Mutating a minibinder against a YprB ribonuclease H-like protein

The target is a YprB ribonuclease H-like domain-containing protein from the Patescibacteria group.

Target sequence: MKPNHIVLDLETQNLFSDVGGKGNLHKLLVSVAGVYSYNSDQFLIYKEAEMPELEKLLRQTDLIIGFNIRHFDLLVLQKYISFDLARIPTLDIMADIVNQVGYRVSLDDVVFATLGNKKSAHGLLAVQYWREGRLDELKNYCLDDVRLTRDLYEHGAKSGEIRFMARDANMPYMKSLNVNWEKYLNGRSTSSPVIQSSLGF

Starting binder sequence: MAKFLSYEELRSAIEKEFKKRGLKKVPPEEILQVAIFAVYEYQKYGSSEGDEKYIERVKKLEEKYGIKGYTEIFKELLEKYKKELE

Predicted starting complex, target first:
Amino acid sequence: MKPNHIVLDLETQNLFSDVGGKGNLHKLLVSVAGVYSYNSDQFLIYKEAEMPELEKLLRQTDLIIGFNIRHFDLLVLQKYISFDLARIPTLDIMADIVNQVGYRVSLDDVVFATLGNKKSAHGLLAVQYWREGRLDELKNYCLDDVRLTRDLYEHGAKSGEIRFMARDANMPYMKSLNVNWEKYLNGRSTSSPVIQSSLGF
Amino acid sequence: MAKFLSYEELRSAIEKEFKKRGLKKVPPEEILQVAIFAVYEYQKYGSSEGDEKYIERVKKLEEKYGIKGYTEIFKELLEKYKKELE
């Protein structure tokens, strides 16, 4: 069986400011969870009521790729899932950056500097789309971040390098980091990575 | 500029604007980075309150390098990008 790798991003119905700070992460509620599955080559979205379906996928998952997922997404998601999510191996791009530079960065600052890709021009926070009942826009917001996280992972795995807009000096500057993400490609036992399979038809 | 530019697209556009306005050299890297980041933050957040800190930084870099003309061009660039996003 091929190992199943996914890219995961989570949006919440509420913010830390709504629940009294970061110590109350357990009070955050999922609005949508976005997934890209390498084995199916599909983008998937799961609403809060669909967490049983997401759990079925997670039980078959051998690697979760994300941005800040160890300290946020998986912690929020845990109360919806009947098994310990910490058992699933992770690639947390934020954690890899923090391990090298000692501070947190935004996905936008990494994507801007690394990919040169355009981000969708949305003017609202995801929680505002949720509160206004604008669910299609919320789903697109979430899946845009899933796609960008996937593209960032693929860039780093192929090139061995990512970049971000660093703010550890008087003025911001572009900083490059080496990453060792090709080992996650080598952890697959198949003859063809999912990305190569989708291109090789 | 009505679209969100990538780092490389924005860097190229800003270098070109400095050249057009009579500065035949590529600006010092630090001035270029200030301009790139200022426009990036405006593209992302739409805020004008940061402009004064970036303008002051370009002035200090002009003093550091013993050069001039970049502050005025940078102000024109900021106004250009603000109008293109309106």
């Amino acid at each position: 069986m091929k190992p199943n790798h996914i890219v995961l991003d989570l949006e919440t119905q509420n913010l830390f400011s709504d629940v009294g700070g970061k110590g109350n992460l357990h009070k955050l509620l999922v609005s949508v969870a976005g997934v890209y599955s390498y084995n199916s080559d599909q983008f998937l979205i799961y609403k809060e009521a669909e967490m049983p379906e997401l759990e079925k996928l997670l039980r078959q998952t051998d690697l979760i790729i994300g941005f800040n997922i160890r300290h946020f997404d998986l912690l929020v998601l845990q109360k919806y899932i009947s098994f310990d999510l910490a058992r699933i191996p992770t690639l947390d791009i934020m954690a890899d950056i923090v391990n090298q530079v000692g501070y947190r960065v935004s996905l936008d600052d990494v994507v801007f500097a690394t990919l040169g890709n355009k981000k969708s021009a949305h003017g609202l926070l995801a929680v505002q789309y949720w509160r206004e009942g604008r669910l299609d826009e919320l789903k697109n917001y979430c899946l845009d971040d899933v796609r960008l996280t996937r593209d960032l992972y693929e860039h780093g795995a192929k090139s061995g390098e990512i970049r971000f807009m660093a703010r550890d000096a008087n003025m911001p500057y572009m900083k490059s980091l080496n990453v060792n993400w090709e080992k996650y490609l080598n952890g697959r036992s198949t003859s063809s990575p999912v990305i190569q399979s989708s291109l090789g038809f | 500029m009505a679209k969100f530019l990538s780092y490389e697209e924005l860097r190229s556009a800003i270098e070109k604007e400095f050249k057009k306005r009579g500065l035949k050299k590529v600006p010092p890297e630090e001035i270029l980075q200030v301009a790139i980041f200022a426009v990036y933050e405006y593209q992302k957040y739409g805020s004008s309150e940061g402009d004064e800190k970036y303008i002051e930084r370009v002035k200090k870099l002009e003093e550091k390098y013993g050069i001039k003309g970049y502050t005025e061009i940078f102000k024109e660039l900021l106004e250009k990008y603000k109008k293109e996003l309106e």

All structures and changes in binding described here are computed predictions, and none has been checked by measurement.

Q: The starting binder has no reliable modelled pose, so its contacts are unknown. What happens with V34A in its second helix and R57N in its third?

A: Predicted affinity rises, and this mutant becomes the reference, the best design so far. Binder Ala34 and Asn57 both rest against target Met171, and Asn57 hydrogen-bonds to the backbone of target Asn170. Shorter side chains may let the helices approach this loop, though the two effects cannot be separated.

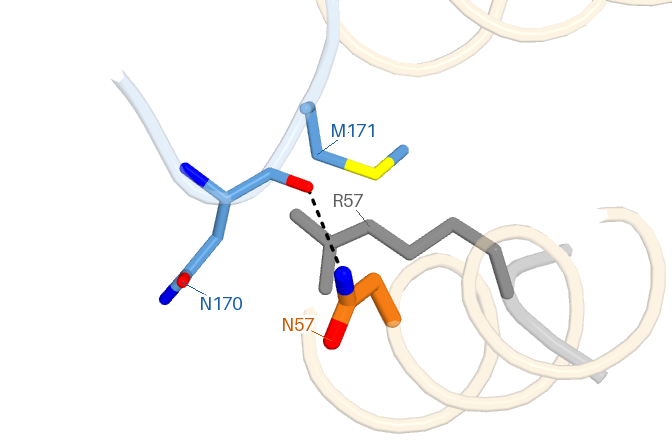
R57N beside target Asn170 and Met171, with old side chains gray, new ones orange and target residues blue. These views use one predicted model apiece and draw its polar contacts as dashes; the description keeps to bonds found in a majority of the models.

Q: In the binder's second helix, Glu41 forms a salt bridge with target Arg167, and Gln43 grazes target Lys118. What do E41G and Q43S do?

A: Predicted affinity falls sharply, and the binder can no longer be placed with confidence. Glycine removes the charge pair and also tends to destabilize helices, but the serine could contribute too.

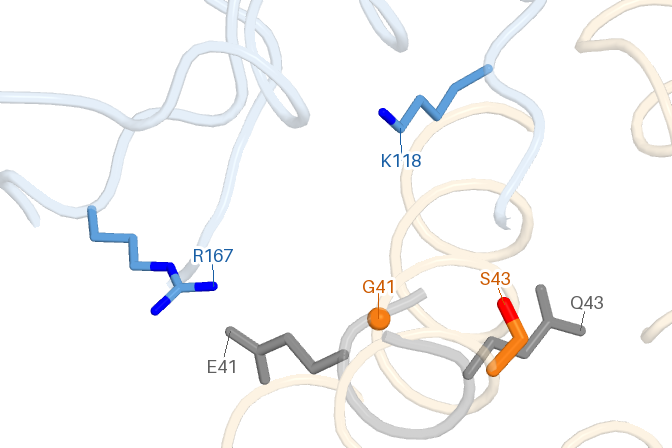
E41G and Q43S with target Lys118 and Arg167.

Q: Binder Ser6, in the opening loop, lies against target Gly116, and Glu41 still pairs with target Arg167. How does S6G with E41M fare?

A: The pair raises predicted affinity and is carried forward. Gly6 brushes target Phe112, Gly116 and Asn117, while Met41 makes no lasting contact, so that salt bridge is dispensable here. Binder Tyr7 gains a backbone-to-backbone hydrogen bond with Phe112, and binder Gln33 and Ile36 settle onto target Met165 as Tyr40 leaves it. Glycine's flexibility may allow this reseating.

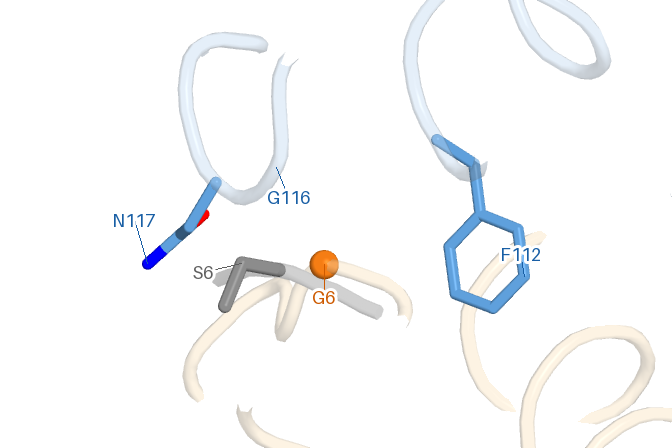
S6G near target Phe112, Gly116 and Asn117.

Q: Also in the binder's second helix, Phe37 sits against target Met165, Arg167 and Pro172. Tyr40 leans on target Asp109 and Phe112, hydrogen-bonding to the aspartate's side chain and backbone. What follows from F37E and Y40I?

A: There is a large fall in predicted affinity, and the pose becomes uncertain. Glutamate brings charge to a largely nonpolar patch, and isoleucine cannot make the tyrosine's hydrogen bonds. Either could be responsible.

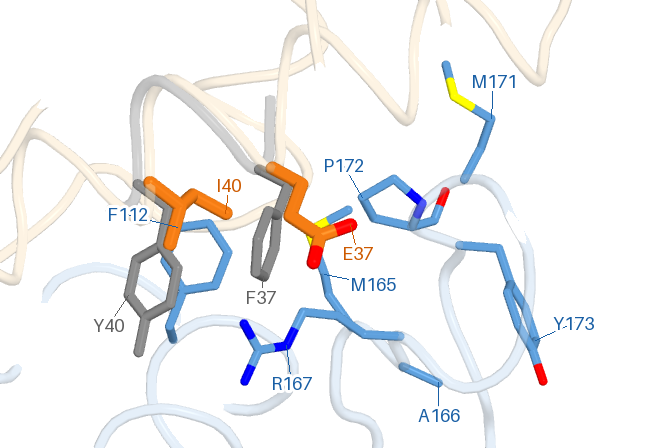
F37E and Y40I overlaid on the reference pose, near target Phe112, Met165, Arg167 and Pro172.

Q: Binder Leu5 skims target Phe112 and Asn117, Leu10 in the first helix rests on Phe112, and Val58 in the third just reaches target Met171. What about L5I, L10K and V58I?

A: Predicted affinity falls. The binder shifts, leaving Ile5 brushing Phe112 and target Lys119, Lys10 still on Phe112, and Ile58 without a steady partner. Binder Phe4 gains target Asp108 and Ser120, and Tyr7 bonds to the backbone of target Gly116. However, Tyr7, Gln33 and Ile36 all leave target Met165, and that lost packing probably outweighs the gains.

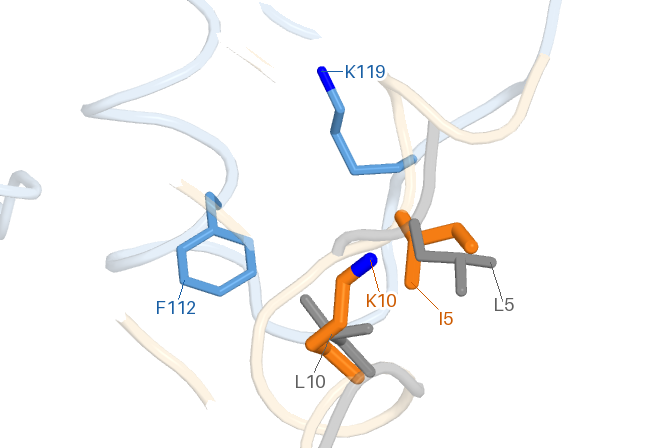
L5I and L10K near target Phe112 and Lys119, with the reference overlaid on the mutant's pose.

Q: Binder Leu5 lightly meets target Phe112 and Asn117, Gln43 grazes Phe112, and Tyr40 hydrogen-bonds to target Asp109. What is the effect of L5F, Y40F and Q43L?

A: Together they cause a steep fall in predicted affinity, with no dependable pose. Phe40 keeps the ring but lacks the hydroxyl, which suggests that bonding to Asp109 matters. The other two mutations prevent a firm conclusion.

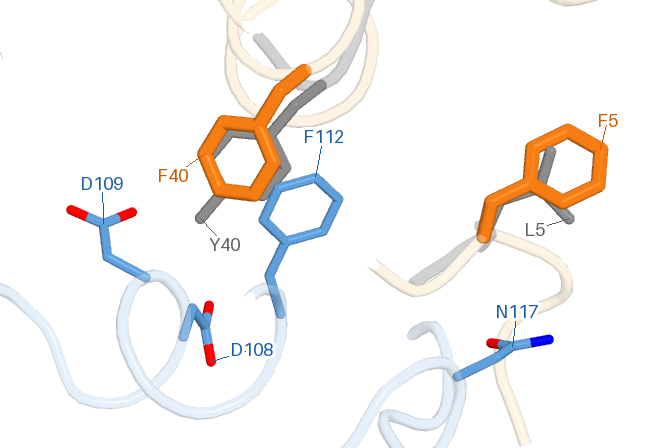
Y40F and L5F overlaid on the reference pose, near target Asp108, Asp109, Phe112 and Asn117.

Q: Binder Ala34 makes only light contact with target Met171 and Pro172. What does A34F do alone?

A: Predicted affinity falls a long way, and no convincing pose remains. The ring probably has too little room beside this target loop. A light contact need not mean there is space to fill.

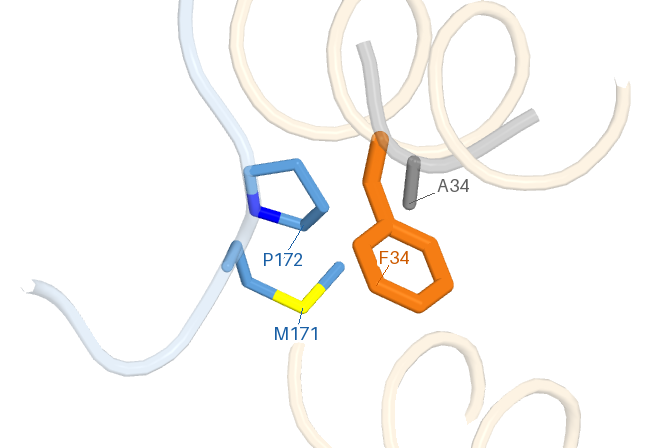
A34F overlaid on the reference pose, beside target Met171 and Pro172.

Q: Binder Glu9, in the first helix, lies against target Asn117, and Tyr40 engages target Asp109 and Phe112. How do E9R and Y40R compare with the reference?

A: Predicted affinity is far lower. Arg9 has no steady contact, while Arg40 forms salt bridges with target Asp108 and Asp109 and touches Phe112 and Met165. The pose moves, bringing binder Phe37 onto target Tyr173 and binder Lys53 and Tyr54 onto target Met171. Binder Tyr7, Gln33 and Ile36 again lose Met165, and the new charge pairs apparently cannot compensate.

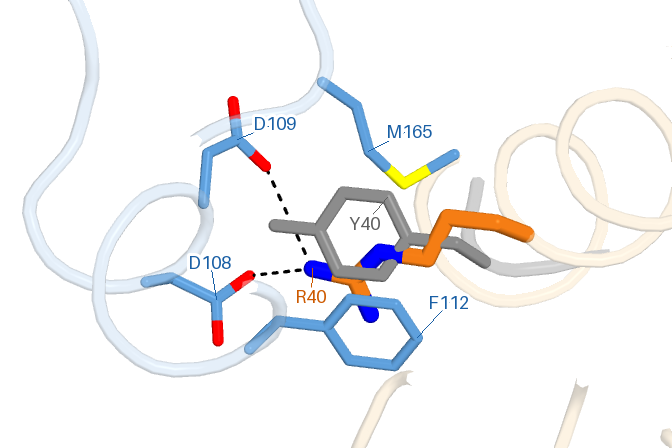
Y40R with target Asp108, Asp109, Phe112 and Met165.

Q: Binder Tyr65, in the third helix, has no steady contact with the target. What happens with Y65K?

A: Predicted affinity rises, and Lys65 joins the reference. It makes no steady contact either, so the contacts do not explain the gain.

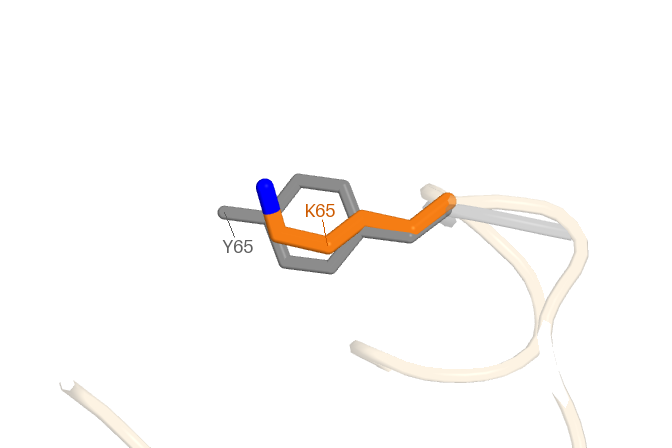
Y65K, with no target residue close enough to be drawn.

Q: Binder Lys3 has no regular target partner. Tyr7, in the first helix, bonds to the backbone of target Phe112 and nestles among Phe112, Met165 and Met174, while Phe37 covers target Met165, Arg167 and Pro172. What comes of K3R, Y7D and F37Y?

A: A large fall in predicted affinity results, and the binder's position is unresolved. Y7D is the likeliest cause, since it puts a short, charged side chain among hydrophobic ones, but it is not tested alone.

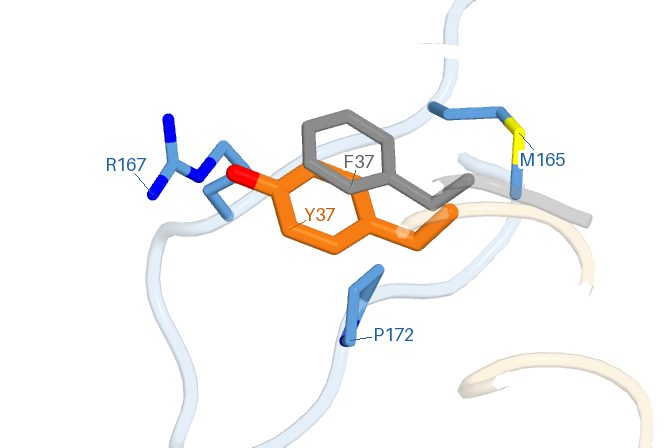
F37Y overlaid on the reference pose, with target Met165, Arg167 and Pro172.

Q: Binder Ile36, in the second helix, presses against target Met165, and Val58 grazes target Met171. How do I36Y and V58H fare?

A: They lower predicted affinity greatly and leave no trustworthy pose. Both put larger, more polar rings in place of compact hydrophobic side chains, which could crowd the interface or disturb the packing of the binder's own helices.

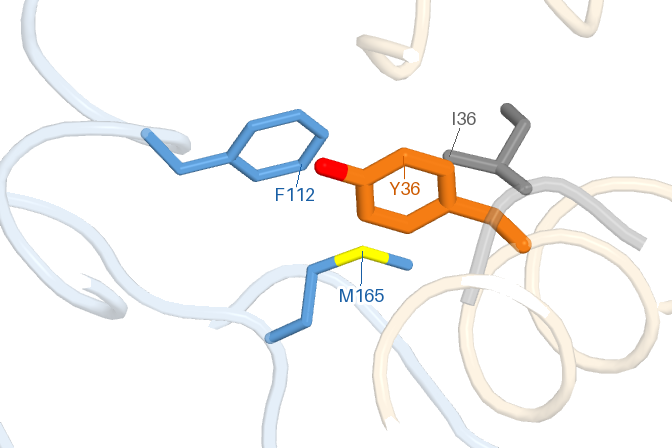
I36Y overlaid on the reference pose, near target Phe112 and Met165.

Q: Binder Phe4, in the opening loop, brushes target Phe112, and Phe37 lies on target Met165, Arg167 and Pro172. What if each gains a hydroxyl through F4Y and F37Y?

A: Predicted affinity falls. Tyr37 keeps the same neighbours and adds a hydrogen bond to Arg167, Tyr4 rests on target Lys119, and binder Gln33 loses a contact with target Tyr173. The new bond may not repay the cost of taking a hydroxyl out of water, or the fault may lie with Tyr4.

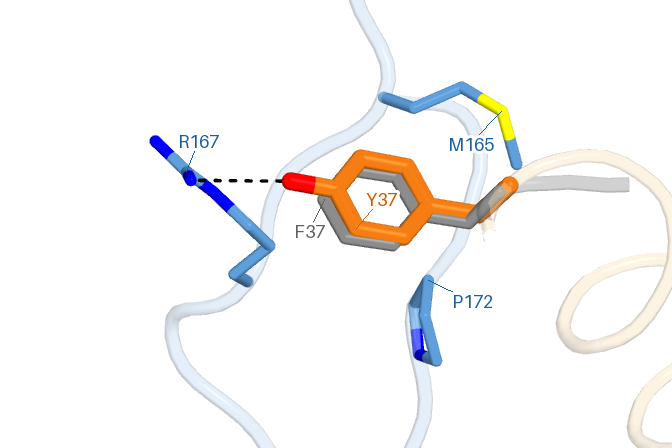
F37Y against target Met165, Arg167 and Pro172.

Q: Binder Ile31, in the second helix, only just reaches target Met171. What does I31K do?

A: On its own, it brings a steep fall in predicted affinity and an unreliable pose. So faint a contact hardly accounts for this. Isoleucine may support the binder's hydrophobic core, where a charged lysine would fit poorly.

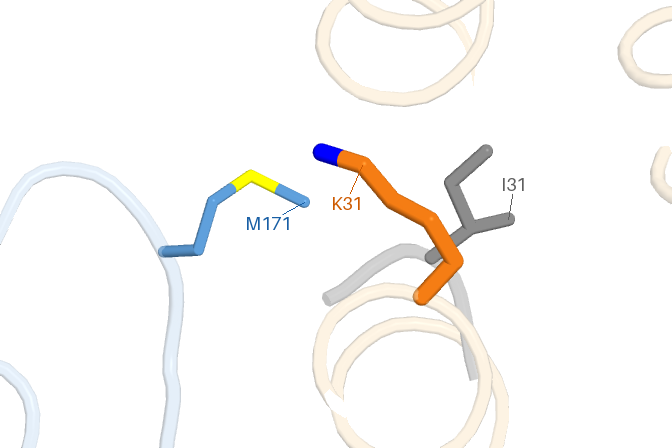
I31K near target Met171.

Q: Binder Phe37 contacts target Met165, Arg167 and Pro172, and Tyr40 contacts target Asp109 and Phe112. What is the result of F37Y with Y40S?

A: Predicted affinity falls heavily. Tyr37 again hydrogen-bonds to Arg167, and binder Glu8 gains a salt bridge with target Arg163, but Ser40 retains only Phe112. Since F37Y costs less when paired with F4Y, Y40S is the main suspect. Serine's hydroxyl is probably on too short a stalk to reach Asp109.

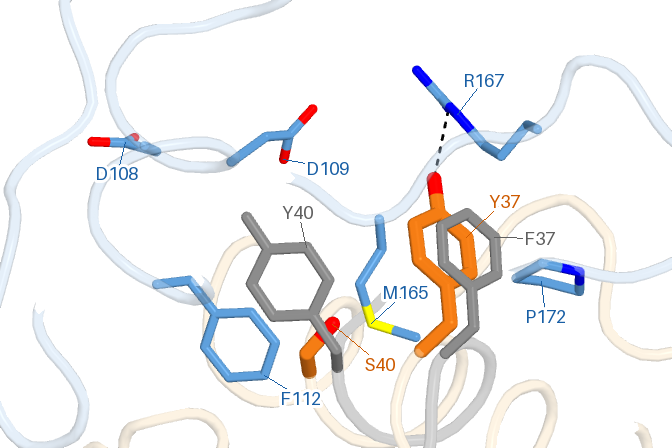
F37Y and Y40S with target Asp109, Phe112, Met165, Arg167 and Pro172.

Q: Binder Leu10 and Tyr40 both lean on target Phe112, and Tyr40 also bonds to target Asp109. What happens with L10W and Y40I?

A: Predicted affinity falls far below that of the reference, and the pose is in doubt. Tryptophan may be too bulky beside Phe112, while isoleucine again offers Asp109 no side-chain hydrogen bond.

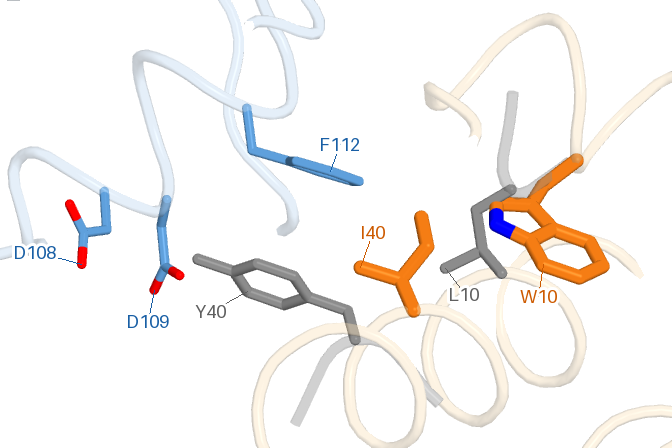
Y40I and L10W near target Asp108, Asp109 and Phe112.

Q: Binder Leu5 now rests on target Asn117. Neither Gly50, in the loop before the third helix, nor Leu77, in the fourth helix, has a steady target contact. What do L5G, G50D and L77I do?

A: Predicted affinity rises, and the reference takes on all three. Asp50 forms a salt bridge with target Arg167, Gly5 skims target Phe112, Gly116, Asn117 and Lys118, and Ile77 still has no steady partner. Binder Phe4 settles onto Phe112, Tyr7 reaches target Ala113, and Glu8 pairs with target Arg163. Both the added charge pairs and a more pliable opening loop may help.

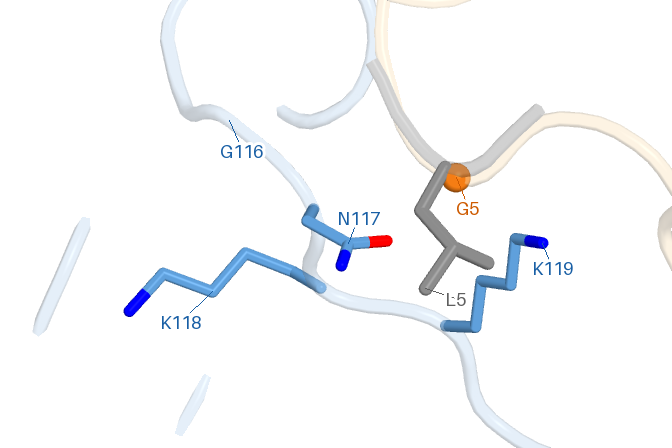
L5G beside target Gly116, Asn117, Lys118 and Lys119.

Q: Binder Gly5 skims target Phe112 and the Gly116 to Lys118 loop. Tyr7 bonds to the Phe112 backbone and fits among target Phe112, Ala113, Met165 and Met174. What follows from G5F and Y7I?

A: The fall in predicted affinity is large, and the binder has no clear placement. Isoleucine is hydrophobic but probably cannot span this patch as the tyrosine ring does, and Phe5 may crowd the target loop.

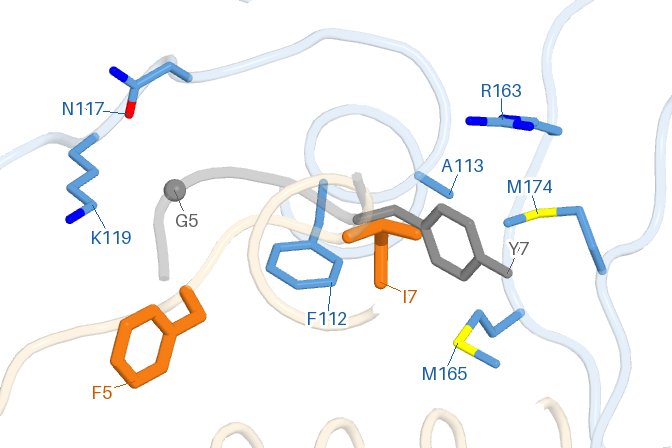
Y7I and G5F overlaid on the reference pose, near target Phe112, Ala113, Asn117, Met165 and Met174.

The best design overall carries L5G, S6G, V34A, E41M, G50D, R57N, Y65K and L77I. It has a confidently modelled interface and a far higher predicted affinity than the start.

Final binder sequence: MAKFGGYEELRSAIEKEFKKRGLKKVPPEEILQAAIFAVYMYQKYGSSEDDEKYIENVKKLEEKKGIKGYTEIFKEILEKYKKELE

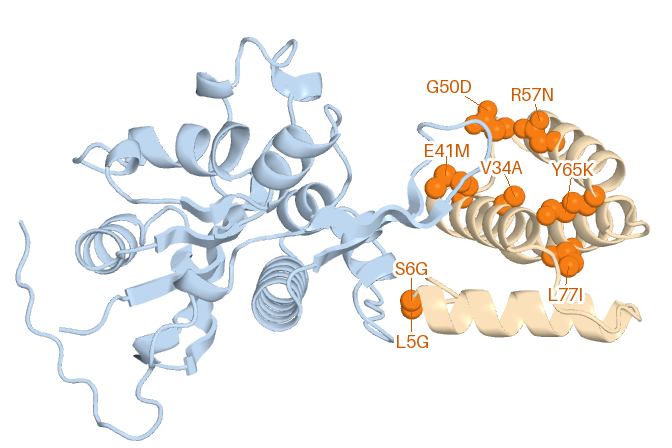
The final complex, with the target pale blue, the binder pale orange and side chains that differ from the start as orange spheres.

The predictions favor a binder that covers target Phe112 and Met165 with hydrophobic side chains. Binder Tyr7 spans both, Phe4 and Leu10 add to the cover on Phe112, and Gln33, Ile36 and Phe37 lie over Met165. Position 40 seems to need tyrosine, with a ring for Phe112 and a hydroxyl for target Asp109. Every mutant replacing Tyr7, Phe37 or Tyr40 has lower predicted affinity, though each also carries other mutations.

Around this centre, the modelled interface pairs opposite charges: binder Glu8 with target Arg163, Asp50 with target Arg167, and Lys44 with Asp109, where the lysine also hydrogen-bonds to target Ser106. Binder Lys53, Tyr54 and Asn57 line the target loop from Asn170 to Pro172, with the asparagine bonding to its backbone. Small residues are favored close to the target's loops, with glycine at binder positions 5 and 6 and alanine at 34.

The clearest things to avoid are a bulky ring at binder position 34 and a lysine in place of Ile31. The predictions also argue against giving up the packing on Met165 or the Tyr40 bond to Asp109, even in exchange for new salt bridges or hydrogen bonds.